Student: The target is a methyltransferase from Alphaproteobacteria, with this sequence: MADGPVLDVGCGTGLVAEAIHKLRPDLVIHGVDLSPDMLDKARGKGHYDALFEADLTADISHLAGGYAALVSAGTFTLGHLGPEPLSPLLEQCLPGAMAIIGVNRQHFEAEGFEAVLTNLRDEGRISSPQLNEVQIFDGRDADHSGDTAFVLQFTVG

The starting minibinder is: MDFRRFFRRALYFLVDYAEEEDLNDEEFYDFAYDELLLRVRRLYRRYRPDLSDEEFEEEFDELARDVIRQYIQDYRLVDVIVDRFFRRNRRFR

Predicted structure:
């Protein structure tokens, strides 16, 4: 992994950093979320080296920059963020940084993620993105079609 | 006002109190719904005095079930995302 902190985008109460800490407690992890109440809970868990309050659809120049990785669960979903914050988030990353982002399937399709990702790739800002579908409820699913997510993976150029 | 965001935030705070329990997804779903009924319903009713009783029940039920379902999806994704983060990139010699 490249030298630099991991950015947990839309970190909420800190579940991603908690899971990373169990495997690699030496990694430097930063979190960003819009909600100060969520950040207070994340801070109490103690798995972040820095936490930032930000509206990702607005100015994020106060983030640390130099990120070696972007991770996100639960941020790119219905009622939350579309794909537009991806471009300014990439500017916070080192070349070669790895991104691994969970995206609700219906949200991905409805909010134009594919077009944005294609443009970013064509501009040389990311590698060709990988998209893997993940079943959420044992394949049975409560409503049979809406309970899947994509795990989006790419490298920052 | 985005009430879906309000329910999501309320659910996240309630779940921290339940992390000690060894619940499967169905047990968690029922627990979370009951907690929203107990702790959020009255506050939400106060914010939606414009709805009839029937409209309110339908809106509350839809939002509650949607945000719980989304939380379970996000929780399941944490392990997948972390596993992908480390599997291919842990082969430094």
């Amino acid at each position: 992994m490249a030298d630099g902190p991991v950015l947990d985008v839309g970190c909420g109460t800190g579940l991603v950093a908690e899971a990373i800490h169990k495997l690699r407690p030496d990694l430097v992890i930063h979190g960003v979320d819009l909600s100060p109440d969520m950040l207070d809970k994340a801070r109490g868990k103690g798995h972040y080296d820095a936490l930032f309050e930000a509206d990702l659809t607005a100015d994020i120049s106060h983030l640390a920059g130099g990120y070696a990785a972007l991770v996100s669960a639960g941020t790119f979903t219905l009622g939350h963020l579309g794909p537009e914050p991806l471009s300014p988030l990439l500017e916070q990353c080192l070349p070669g940084a790895m991104a691994i982002i969970g995206v609700n399937r219906q949200h991905f399709e409805a909010e134009g993620f594919e077009a944005v990702l294609t443009n970013l790739r064509d501009e040389g800002r990311i590698s060709s993105p990988q998209l893997n579908e993940v079943q959420i409820f044992d394949g049975r699913d409560a409503d049979h079609s809406g309970d899947t997510a994509f795990v989006l993976q790419f490298t920052v150029g | 006002m985005d009430f879906r965001r309000f329910f999501r935030r309320a659910l996240y705070f309630l779940v921290d109190y339940a992390e000690e329990e060894d619940l499967n997804d169905e047990e968690f779903y029922d627990f979370a719904y009951d907690e929203l009924l107990l702790r959020v319903r009255r506050l939400y009713r106060r914010y939606r005095p414009d709805l009839s009783d029937e409209e309110f029940e339908e809106e509350f039920d839809e939002l509650a079930r949607d945000v719980i379902r989304q939380y379970i999806q996000d929780y399941r994704l944490v392990d997948v995302i972390v596993d992908r983060f480390f599997r291919r990139n842990r082969r430094f010699r």

Tutor: All the structures and binding effects here come from computation, not measurement.

Student: What happens with the binder replacements V78A and I81D?

Tutor: The mutant ranks worse, and the model cannot place it reliably. Both residues sit on the binder's third helix, where V78 rests against target L15 and V16, and I81 against target A73 and I100. Alanine offers less hydrophobic surface and aspartate brings a charge into a nonpolar patch, so either could be responsible.

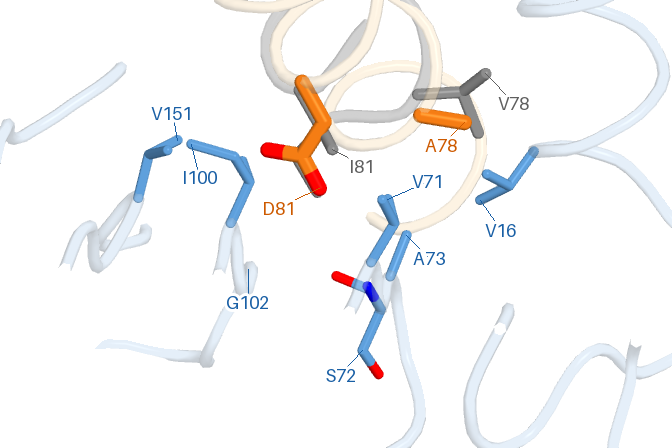
I81D and V78A near target V16, A73 and I100, with old side chains gray, new ones orange and target residues blue. Here and below, any dashes link polar atoms that lie close in one sampled model; the text goes by what most predictions agree on, which may be fewer bonds.

Student: And Q73H with V82F, on the same helix?

Tutor: Predicted affinity falls, again without a dependable pose. Binder Q73 normally lies against target I136, and V82 against target A19 and I20. A phenyl ring may not fit where valine does, but this pair cannot separate the two effects.

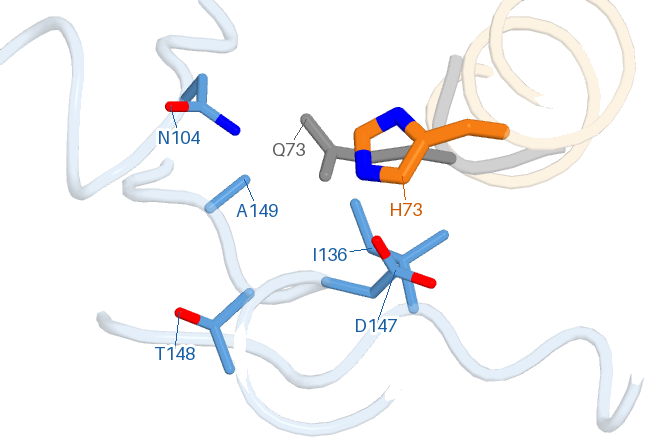
Q73H near target N104, I136 and D147.

Student: How do D74L and R88E fare?

Tutor: They outperform the start in silico and give us a new working design. Binder D74 only grazes target A73 and G74, whereas leucine settles against A73, plausibly a better match for a nonpolar neighbor. Farther along the third helix, R88 has no lasting contact, but glutamate reaches target M98 and hydrogen-bonds to Q153. Either or both could explain the gain.

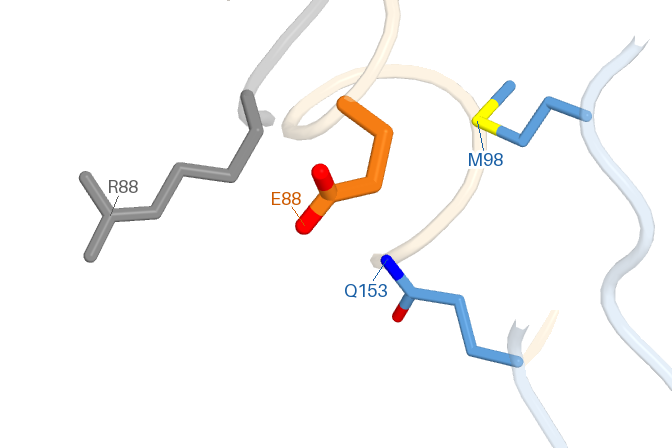
R88E beside target M98 and Q153.

Student: What about Q73F and V82W?

Tutor: That mutant is far less likely to bind, by the model, and has no trustworthy pose. Large aromatics replace the glutamine beside target I136 and the valine beside target A19 and I20. Crowding is a reasonable guess: a hydrophobic site still limits the size of what it accepts.

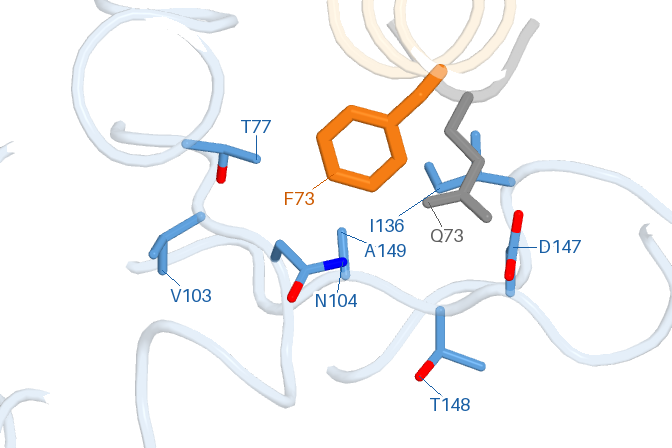
Q73F among target T77, N104 and I136.

Student: Suppose Q73H comes with R76M.

Tutor: The pair is predicted to be neutral and is not kept. Histidine preserves the contact with target I136. Binder R76 just brushes target I136 and D138, while methionine lies against I136 and F137, for no net benefit. Since histidine is tolerated here, V82F becomes the likelier culprit in the earlier pairing, although the background differs.

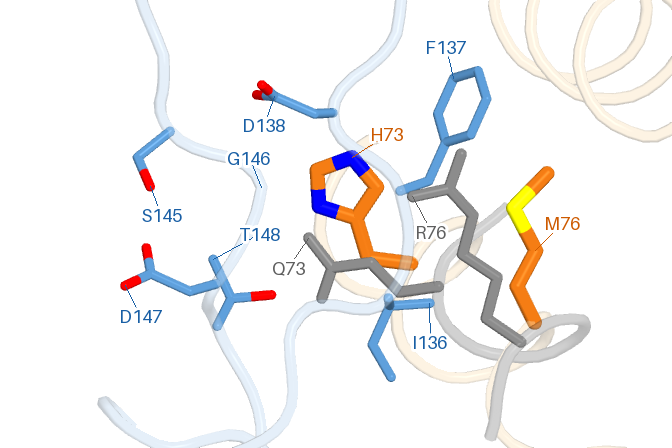
Q73H and R76M near target I136, F137 and D138.

Student: What do E19D and F85L do?

Tutor: The ranking hardly moves, so the working design stands. On the binder's first helix, D19 stays near the like charge of target E18 but adds a salt bridge to K22. On the third, F85 touches target V6, I20 and L27, while leucine touches I20 and I100. Binder E88 loses its hydrogen bond to target Q153, so gains and losses may cancel.

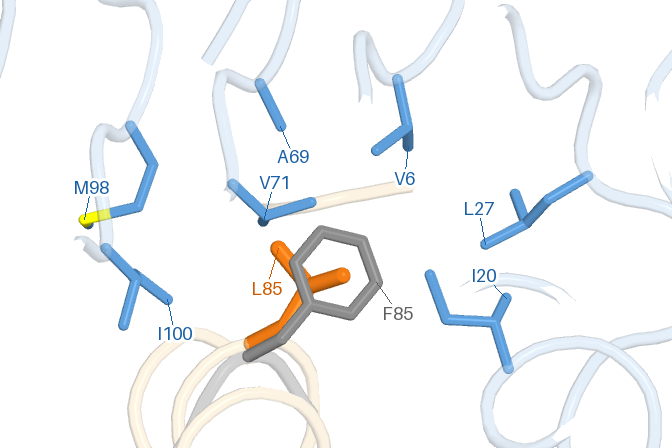
F85L among target V6, I20, L27 and I100.

Student: And V15E with Q73E?

Tutor: Predicted affinity rises, and both join the working design. Binder V15, on the first helix, only touches target L15; glutamate keeps that contact and adds a hydrogen bond to T13 and a salt bridge to K45. Binder E73 stays against target I136 and now hydrogen-bonds to T77 and N104. Each carboxylate finds polar partners, so neither gets sole credit. Binder Q70 and R76 also gain hydrogen bonds to the target's backbone.

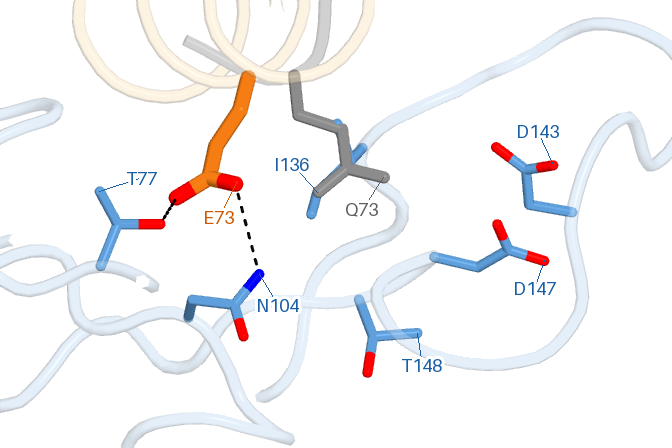
Q73E beside target T77, N104 and I136.

Student: How does the model treat F31Y and F86S?

Tutor: As neutral, so neither is adopted. Binder position 31, on the second helix, makes no persistent target contact with either ring. F86 covers target I20, L23, R24 and L27, while serine scarcely reaches L23. Losing so much packing costs surprisingly little, which suggests this end of the third helix is forgiving.

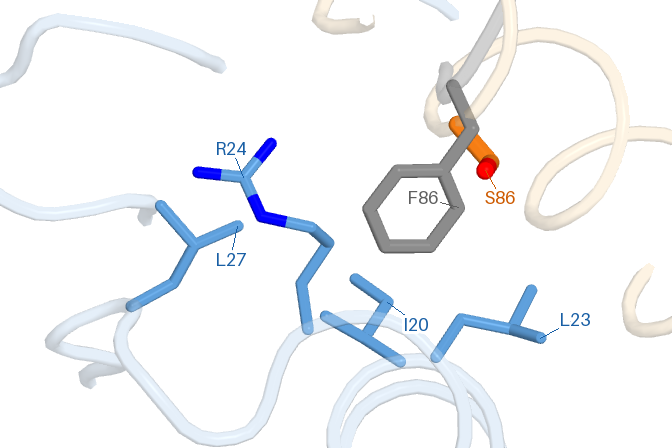
F86S near target I20, L23, R24 and L27.

Student: What comes of E15W and V82W?

Tutor: They underperform badly in silico, with no reliable placement on the target. Tryptophan cannot make binder E15's salt bridge to target K45, and it is much larger than the valine facing target A19 and I20. Every mutant with an aromatic at 82 has ranked worse, which points to limited room, though each carries another replacement.

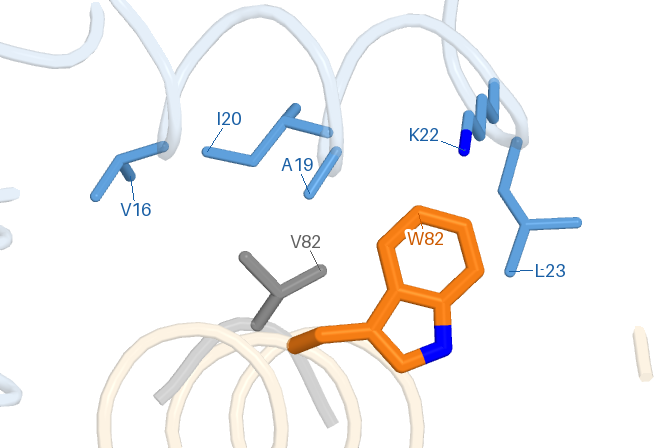
V82W near target V16, A19, I20 and L23.

Student: What about I72L and R84N on the third helix?

Tutor: Predicted affinity is essentially unchanged, and we leave them out. Binder I72 touches target I136 and F137, and leucine retains F137. Asparagine at 84 keeps both arginine's contact with target I100 and its hydrogen bond to Q153, so a positive charge seems unnecessary there.

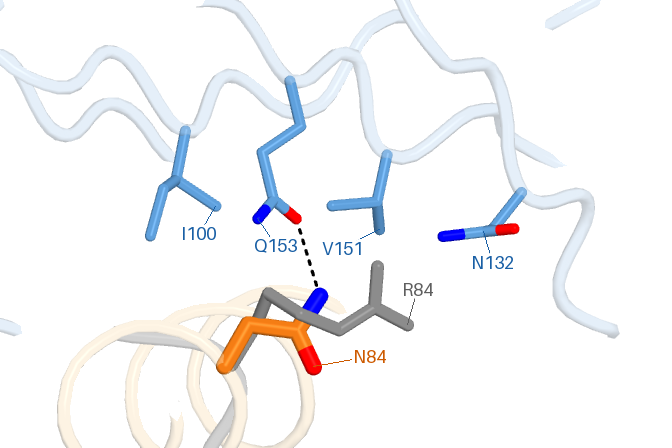
R84N beside target I100 and Q153.

Student: And I81V with F86L?

Tutor: This mutant ranks level with the working design, which stays. Of binder I81's partners, target V71, A73 and I100, valine keeps only I100. Leucine at 86 holds target L23 and R24 but lets go of I20 and L27. Meanwhile binder V82 gains target V16 and F85 gains V71, perhaps compensating for the smaller side chains.

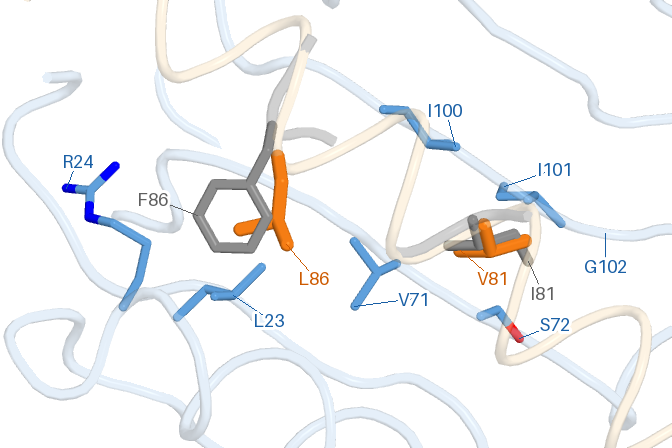
I81V and F86L near target L23, R24, V71 and I100.

Student: What is the result for V78W and I81W?

Tutor: They are predicted to be strongly deleterious, and no convincing pose emerges. Binder V78 fits against target L15 and V16, and I81 against V71, A73 and I100. Tryptophans on neighboring turns probably keep the helix from seating in this hydrophobic groove.

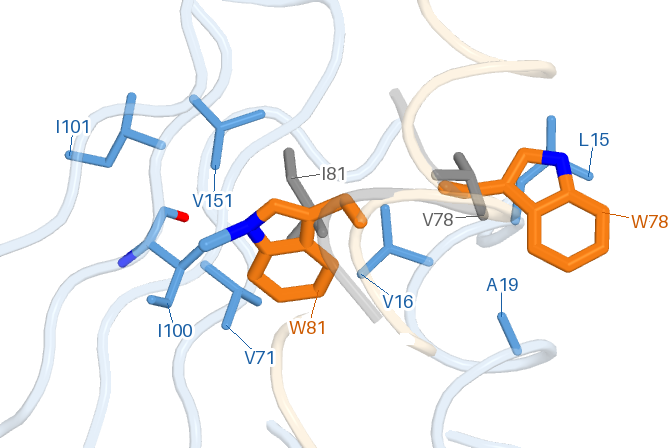
I81W and V78W near target L15, V16, V71 and I100.

Student: How about R8N and R93D?

Tutor: Binding is about as likely as before, by the model, and neither is retained. On the binder's first helix, asparagine touches target M38 as arginine does, although nearby Y12 loses that contact. Binder residue 93, at the tail, has no regular partner with either charge. Neither arginine appears essential.

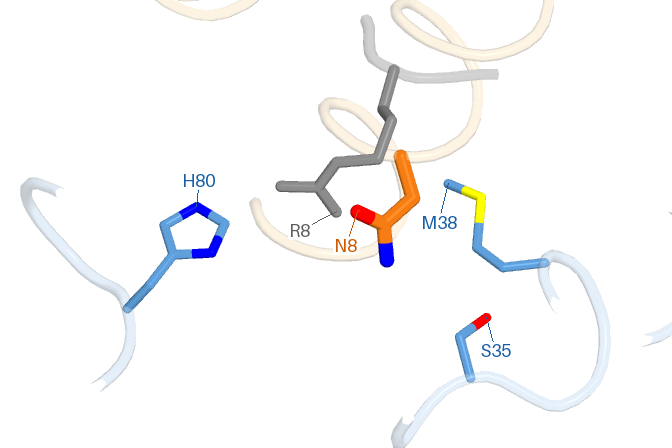
R8N near target S35, M38 and H80.

Student: What happens with Y12Q and L74N?

Tutor: The mutant ranks worse. Binder Y12 lies against target T13 and M38, and glutamine keeps only M38. Binder L74 contacts target L15 and A73; asparagine trades these for contact with G74 and a hydrogen bond to its backbone. Lost nonpolar packing may outweigh that bond. This fits the earlier gain with D74L, though Y12Q could contribute.

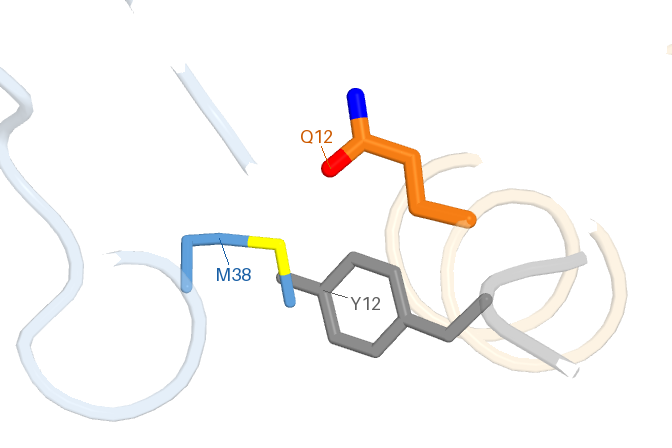
Y12Q beside target M38, with the old binder overlaid on the new pose.

Student: And the loop replacements D25H and P49R?

Tutor: They are predicted to be beneficial and enter the working design. Their own contacts don't explain it. Binder D25 touches target F137 and hydrogen-bonds to the backbone of D138, but histidine has no stable partner, nor does position 49 before or after. The binder seems to reseat: its second helix brings E27 to target T13, L15 and K45, while R8, Y12 and E15 on the first helix lose contacts. Altered loop preferences might favor that arrangement.

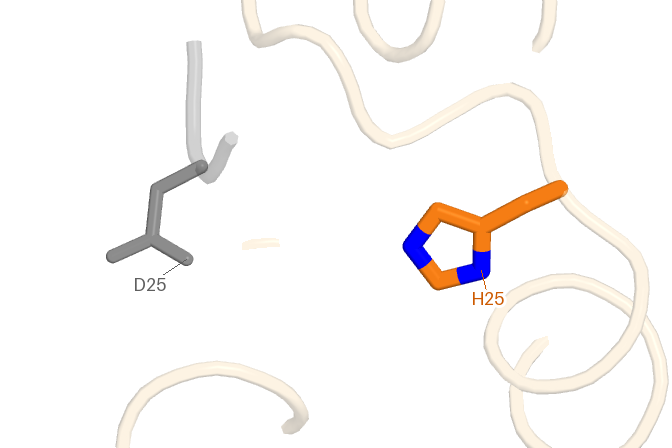
D25H, with the old binder overlaid on the new pose and no target residue close enough to draw.

Student: What do E35Q and E73D give?

Tutor: Predicted affinity falls sharply. Binder E35, on the second helix, hydrogen-bonds to target H80, and glutamine loses that contact. Aspartate at 73 still touches target I136 but no longer bonds to T77 or N104. It has glutamate's charge and is one carbon shorter, so reach may matter. Glutamine at 73 lacks those bonds in earlier designs too, and E35Q may account for much of the drop.

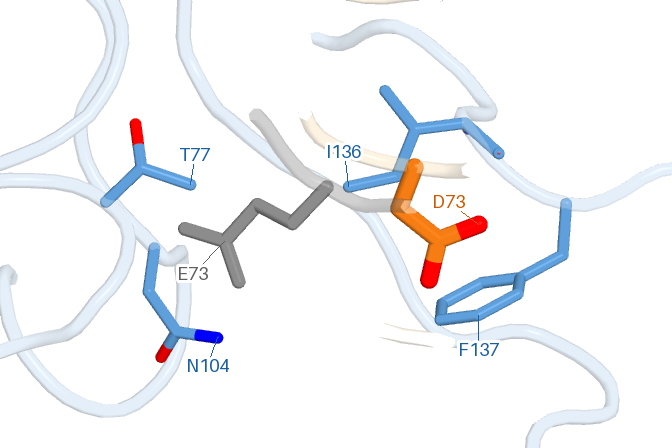
E73D near target T77, N104, I136 and F137.

Student: How do L23I and V40L compare?

Tutor: They underperform the working design in silico. Neither binder position, 23 in a loop or 40 on the second helix, holds a target contact before or after. The interface offers no explanation; the binder's own packing may be disturbed.

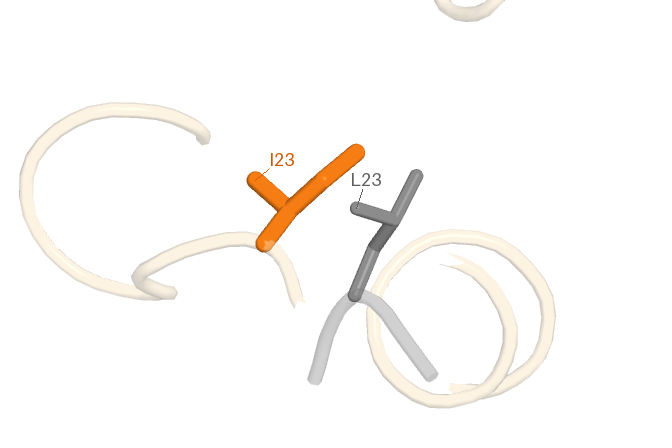
L23I, with the old binder overlaid on the new pose and no target residue near enough to show.

Student: And A18L with E62D?

Tutor: This mutant is less likely to bind, by the model. Binder positions 18 and 62, on the first and third helices, have no consistent target contact in either form. However, binder D34 loses target S35 and M38, and E35 loses H80. A bulkier leucine or a less helix-friendly aspartate might shift the second helix indirectly.

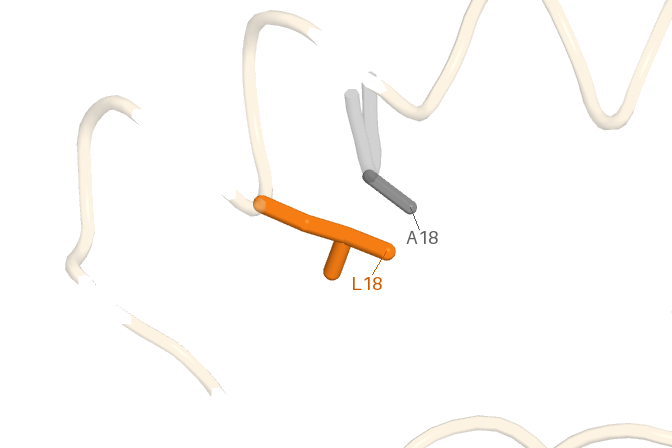
A18L, with no target residue within drawing range.

Student: Which design comes out best overall?

Tutor: The one carrying V15E, D25H, P49R, Q73E, D74L and R88E. It ranks far better than the start, and its predicted interface is confident. Its sequence is: MDFRRFFRRALYFLEDYAEEEDLNHEEFYDFAYDELLLRVRRLYRRYRRDLSDEEFEEEFDELARDVIRQYIELYRLVDVIVDRFFRENRRFR

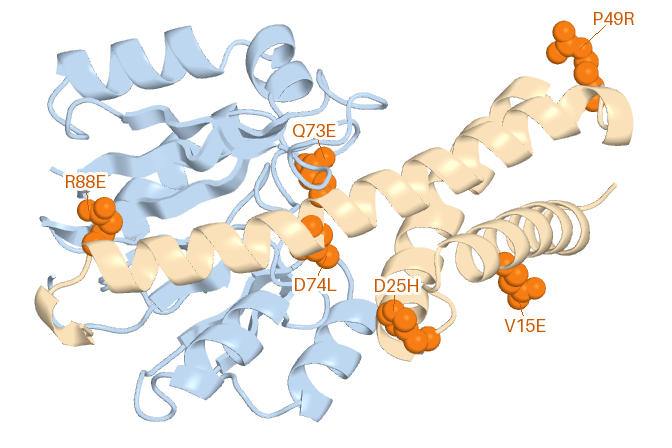
The final complex, with the target pale blue, the binder pale orange and side chains that differ from the start as orange spheres.

Student: So what does this target want from a binder?

Tutor: The predictions favor a helix with a closely fitted hydrophobic face. Binder L74, L77, V78, V80, I81 and V82 cover a groove that includes target L15, V16, A19, I20, A73, I100 and V134, and modest aliphatic side chains suit it. F85 and F86 extend the patch but tolerate smaller residues, even serine at 86.

Around that core, the model favors polar groups that reach their partners: binder E73 to target T77 and N104, E88 to Q153, E27 to T13 and K45, and E35 to H80.

It disfavors mutants with aromatics at binder 78, 81 or 82, aspartate at 81, asparagine at 74, or the E35Q and E73D pair. Because replacements come in pairs, these single-position lessons remain inferences. Residues away from the target also need care, since even conservative changes there can lower predicted affinity.